# Fitting an antibody to a SiaC family protein

How can one binder cover exposed hydrophobic side chains while accommodating a run of acidic ones next to them? Nonpolar groups gain from shedding water, whereas carboxylates need water or polar partners. This mostly helical site on a SiaC family regulatory phosphoprotein domain-containing protein from Bacteroidota presents both. Every structure here is predicted, and every binding outcome is inferred from those predictions without measurement.

Target sequence: MKSYSVNGTLVSPAVDFNIETRVLEISGYSRPENVRDFYFPLIQWLDDLNVFLVNNRSLNVSIEPFTFKFKFIYFNSSSAKFIYDIIIMLNNFQKDGFPMKIYWYYDADDDELREAGEELSDMANVPFFYVESKRE

Starting antibody Fv: VH: EVQLVQSGAEVKKPGSSVKVSCKASGGIFVLSIISWVRQAPGQGLEWMGGISPLLDTTNYAQKFQGRVTITADESTSTAYMELSSLRSEDTAVYYCARVREKGNNIEVLSWGQGTLVTVSS VL: NFMLTQPHSVSESPGKTVTISCTRSSGSIGSNDVYWYQQRPGSAPTTVIYRNDQRASGVPDRFSGSIDSSSNSASLTISGLKTEDEADYYCQSTDSSTESAVFGGGTKLTVL

H: and L: mark the antibody's heavy and light chains, and target residues have no prefix. Numbering is sequential along each chain. The starting design serves as the current lead until a trial improves on it.

## Trial 1

What happens when H:L31->N is paired with L:Q54->K? The CDR-H1 leucine lies against F75, A116, L120 and M123, while the CDR-L2 glutamine has no stable target contact.

Predicted affinity decreases sharply, and both substitutions are dropped. The antibody can no longer be placed reliably. A polar amide probably suits that hydrophobic patch poorly, though the two effects cannot be separated.

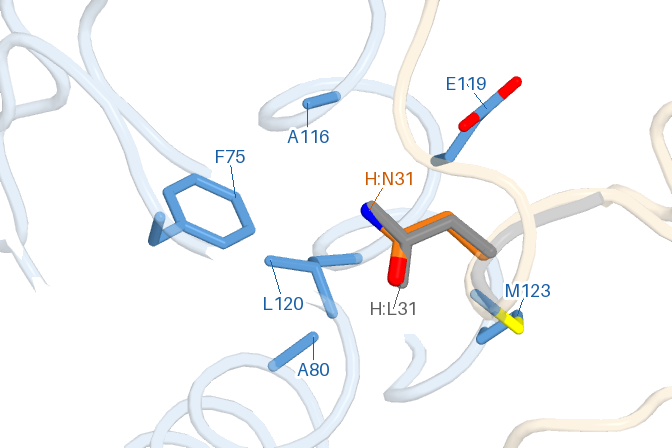
H:L31->N with the old side chain gray, the new one orange, and target residues including F75, A116, L120 and M123 blue. The close-ups each come from a single predicted structure, whose polar contacts are dashed; the description keeps to bonds found in a majority of the models.

## Trial 2

How do H:I28->V and H:L54->Y fare together? The CDR-H1 isoleucine touches F75, and the CDR-H2 leucine sits against K81, Y84 and M123.

The pair comes out far behind in the prediction and is discarded. No dependable pose emerges. Tyrosine may fit the leucine's space badly, but the shorter valine could also contribute.

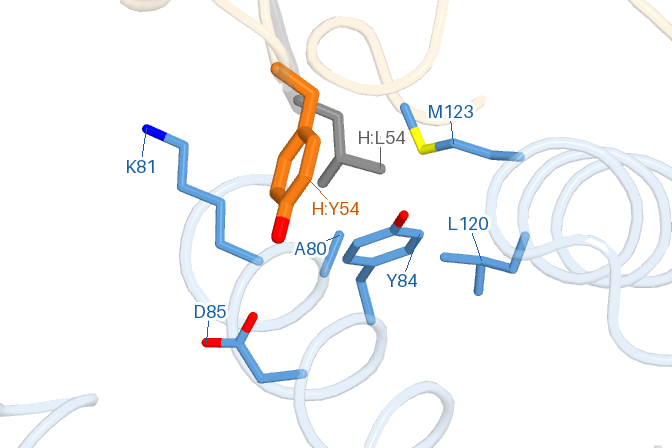
H:L54->Y among target residues including K81, Y84 and M123.

## Trial 3

What does H:E101->T do in CDR-H3, where the glutamate only grazes D122?

Predicted affinity is essentially unchanged, so the current lead stays. Threonine also grazes D122, while neighboring H:K102 loses its packing there. Any relief of acid–acid repulsion may be offset by that loss.

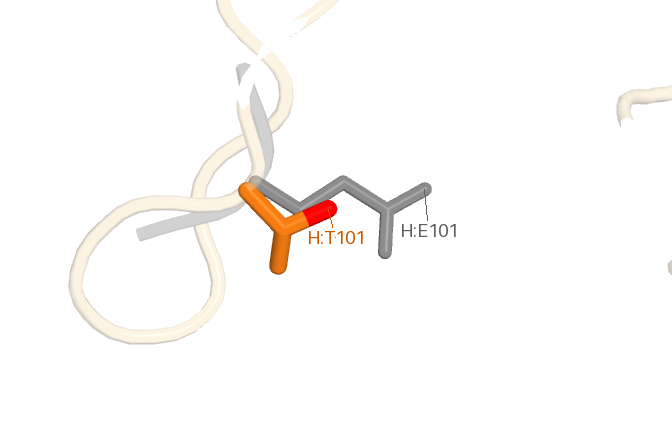
H:E101->T, with no target residue near enough to draw.

## Trial 4

What follows from H:K102->P with H:G103->K in CDR-H3? The original lysine rests against D122 and forms a salt bridge with it, and the glycine has no consistent contact.

Predicted affinity increases, and both substitutions enter the current lead. Proline lies against D122, and the new lysine brushes N125. H:L31 gains contact with E119, while H:R100 loses its salt bridge to that residue. Proline may stiffen the loop while the relocated lysine preserves its charge, but this trial isolates neither.

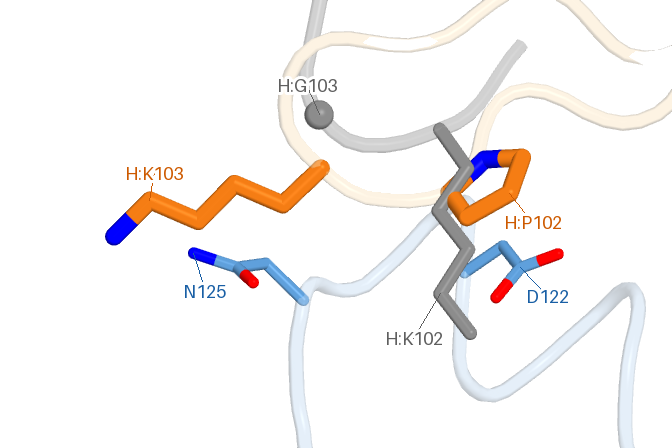
H:K102->P and H:G103->K beside target residues D122 and N125.

## Trial 5

How does H:E101->T behave in this altered loop, where the glutamate still grazes D122?

This time it is computed to be favorable and is carried forward. Threonine lightly touches D122 and M123, too little to explain much. Removing a negative charge near D122 plausibly helps, with a benefit that appears to depend on the neighboring loop residues.

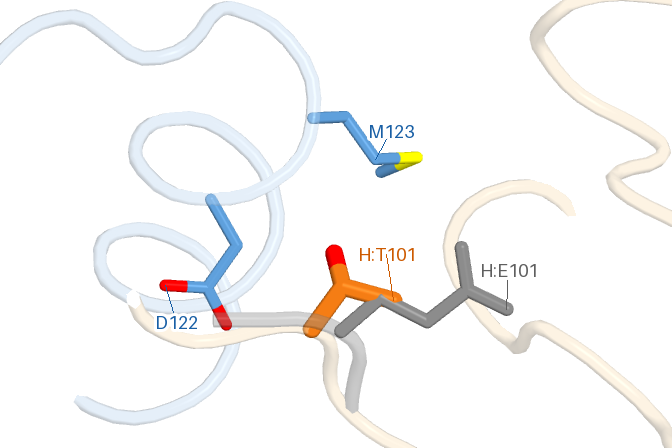
H:E101->T beside target residues D122 and M123.

## Trial 6

What is the effect of H:I28->S, which replaces the CDR-H1 isoleucine lying against F75?

Predicted affinity is lower, and isoleucine stays. Serine makes no lasting contact with the target, probably because it is too short and polar to cover the aromatic ring.

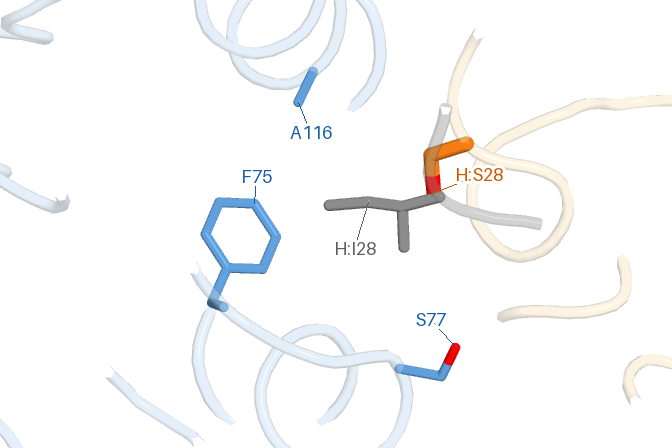
H:I28->S with target residues F75, S77 and A116.

## Trial 7

Where does H:F29->L leave the design? This CDR-H1 phenylalanine has only a glancing contact with S77.

It comes out far behind in the prediction, so phenylalanine is retained. Leucine has no persistent target contact, and H:I33 loses its contact with M123. The ring may support the loop's shape, positioning other residues while contributing little interface itself.

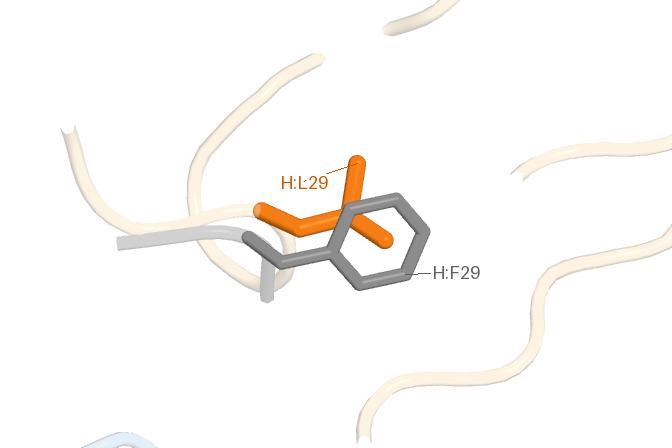
H:F29->L, with no target residue within drawing range.

## Trial 8

What comes of H:T101->I, given that this CDR-H3 threonine skims D122 and M123?

Predicted affinity holds about level, and the current lead keeps threonine. Isoleucine packs against both residues and makes a backbone hydrogen bond to D122, while H:R100 also gains packing there. The added contacts do not explain the flat result.

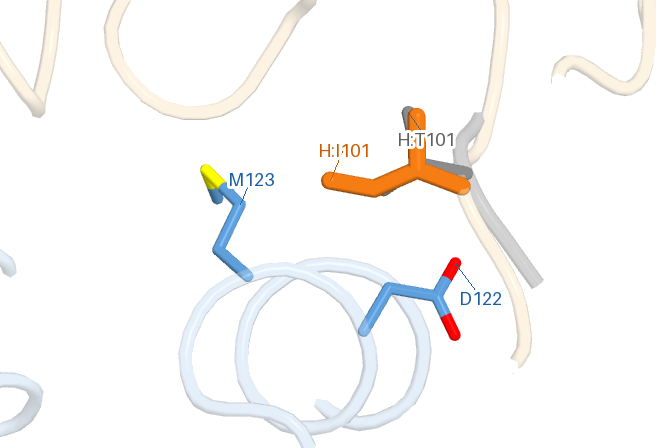
H:T101->I next to target residues D122 and M123.

## Trial 9

How does the site respond to H:L54->F, at the CDR-H2 leucine touching K81, Y84 and M123?

Predicted affinity is much lower, and leucine remains. Phenylalanine keeps those partners and reaches A80 and L120, but H:L31 loses F75 and H:L55 loses Y84. The rigid ring may make room for itself at the expense of the surrounding fit.

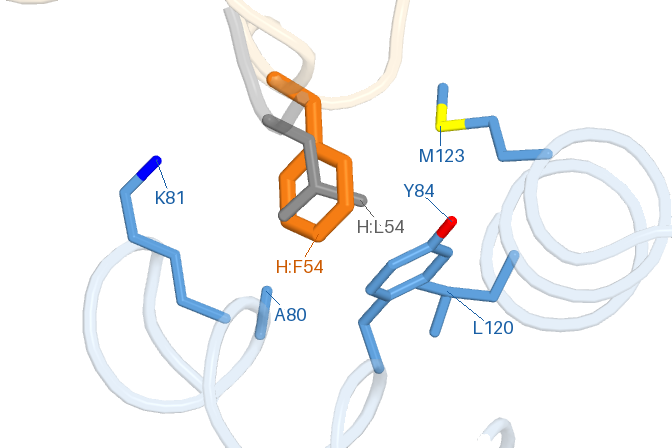
H:L54->F with target residues A80, K81, Y84, L120 and M123.

## Trial 10

What about H:L54->V, which shortens that same leucine against K81, Y84 and M123?

This is computed to be strongly unfavorable and is not kept. Valine touches the same residues, but the antibody's pose shifts, perhaps to bring the shorter side chain within reach. Together with the aromatic variants, this suggests a space closely matched to leucine's shape.

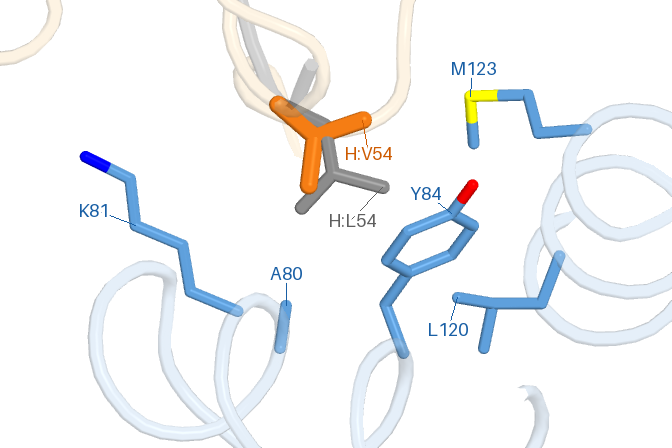
H:L54->V with target residues A80, K81, Y84, L120 and M123.

## Trial 11

What results from H:V30->I, enlarging the CDR-H1 valine that rests on S77?

The prediction is roughly a tie, so valine stays. Isoleucine contacts both S77 and K81, H:L55 picks up M123, and framework residue H:E74 gains a hydrogen bond to S77. There seems to be room for the extra carbon, though the contacts do not reveal why it brings no gain.

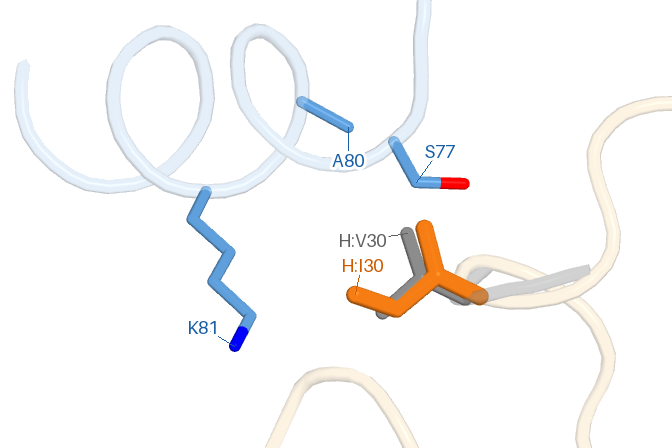
H:V30->I near target residues S77, A80 and K81.

## Trial 12

What happens with H:P102->K, restoring the original CDR-H3 residue? In the current lead, proline touches D122 only lightly.

Predicted affinity decreases, and proline is kept. Lysine regains its packing and salt bridge with D122, while H:L31 loses contact with F75. Because H:K103 is present in both designs, this comparison isolates proline's advantage in that setting. Its backbone restraint may be worth more than a salt bridge that must compete with water.

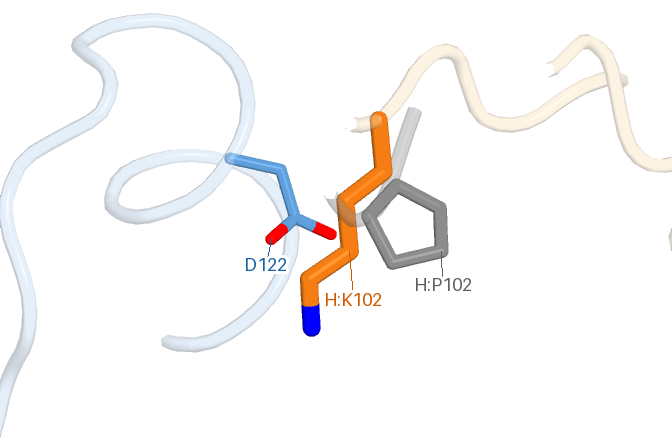
H:P102->K beside target residue D122.

## Trial 13

How does H:I28->M compare with the CDR-H1 isoleucine that contacts F75?

Methionine comes out ahead in the prediction and joins the current lead. It touches both F75 and N76, and H:R100 gains packing against D122, although H:L31 loses F75. A longer, flexible nonpolar side chain probably follows this target loop more closely.

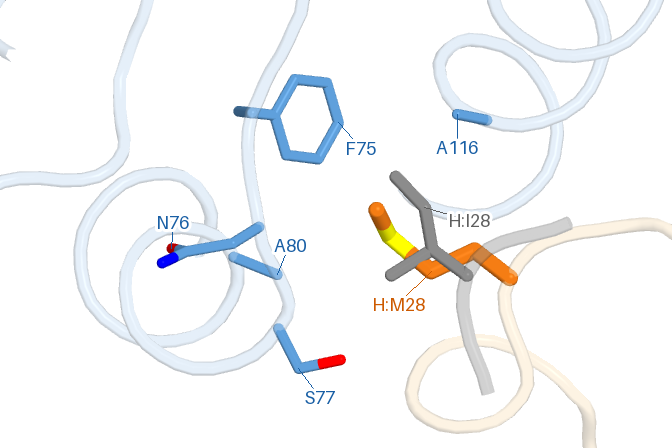
H:I28->M with target residues including F75, N76 and S77.

## Trial 14

What does H:R98->H do, where the CDR-H3 arginine forms a salt bridge with E119?

Predicted affinity is about the same, and arginine remains. Histidine makes a hydrogen bond to E119, suggesting that a polar partner can serve here without a full positive charge.

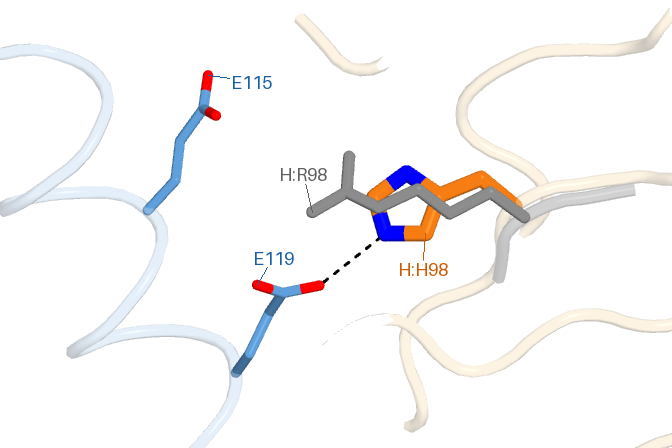
H:R98->H near target residues E115 and E119.

## The resulting design

The best design carries H:I28->M, H:E101->T, H:K102->P and H:G103->K. Its predicted affinity is much higher than that of the starting antibody, and its interface is modelled with confidence.

Final sequence: VH: EVQLVQSGAEVKKPGSSVKVSCKASGGMFVLSIISWVRQAPGQGLEWMGGISPLLDTTNYAQKFQGRVTITADESTSTAYMELSSLRSEDTAVYYCARVRTPKNNIEVLSWGQGTLVTVSS VL: NFMLTQPHSVSESPGKTVTISCTRSSGSIGSNDVYWYQQRPGSAPTTVIYRNDQRASGVPDRFSGSIDSSSNSASLTISGLKTEDEADYYCQSTDSSTESAVFGGGTKLTVL

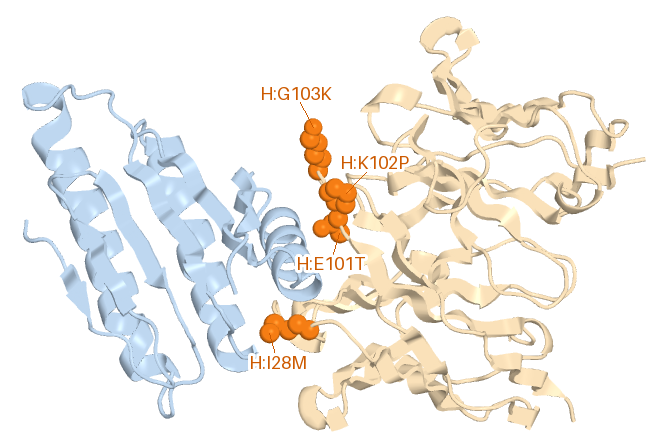
The final complex, with the target pale blue, the binder pale orange and the side chains that differ from the start as orange spheres.

## What does this target want from a binder?

The predictions favor a closely fitted hydrophobic surface on the heavy chain. H:L31 covers A116, E119, L120 and M123, and H:L54 meets A80, K81, Y84 and M123, with H:I33 and H:L55 alongside. Near F75, H:28 does best with methionine, followed by isoleucine and then serine. H:30 accepts valine or isoleucine, and H:29 favors phenylalanine, probably as a support for the loop.

Along the acidic stretch, the favored design places H:R100 against E118 and D122, and either arginine or histidine at H:98 can partner E119. Proline at H:102 is preferred alongside H:K103, and in that loop uncharged threonine or isoleucine suits H:101.

The predictions argue against resizing H:L54, replacing the H:F29 ring with leucine, and putting small polar residues at H:28 or, less certainly, H:31. Extra contacts or an added salt bridge do not by themselves ensure higher predicted affinity.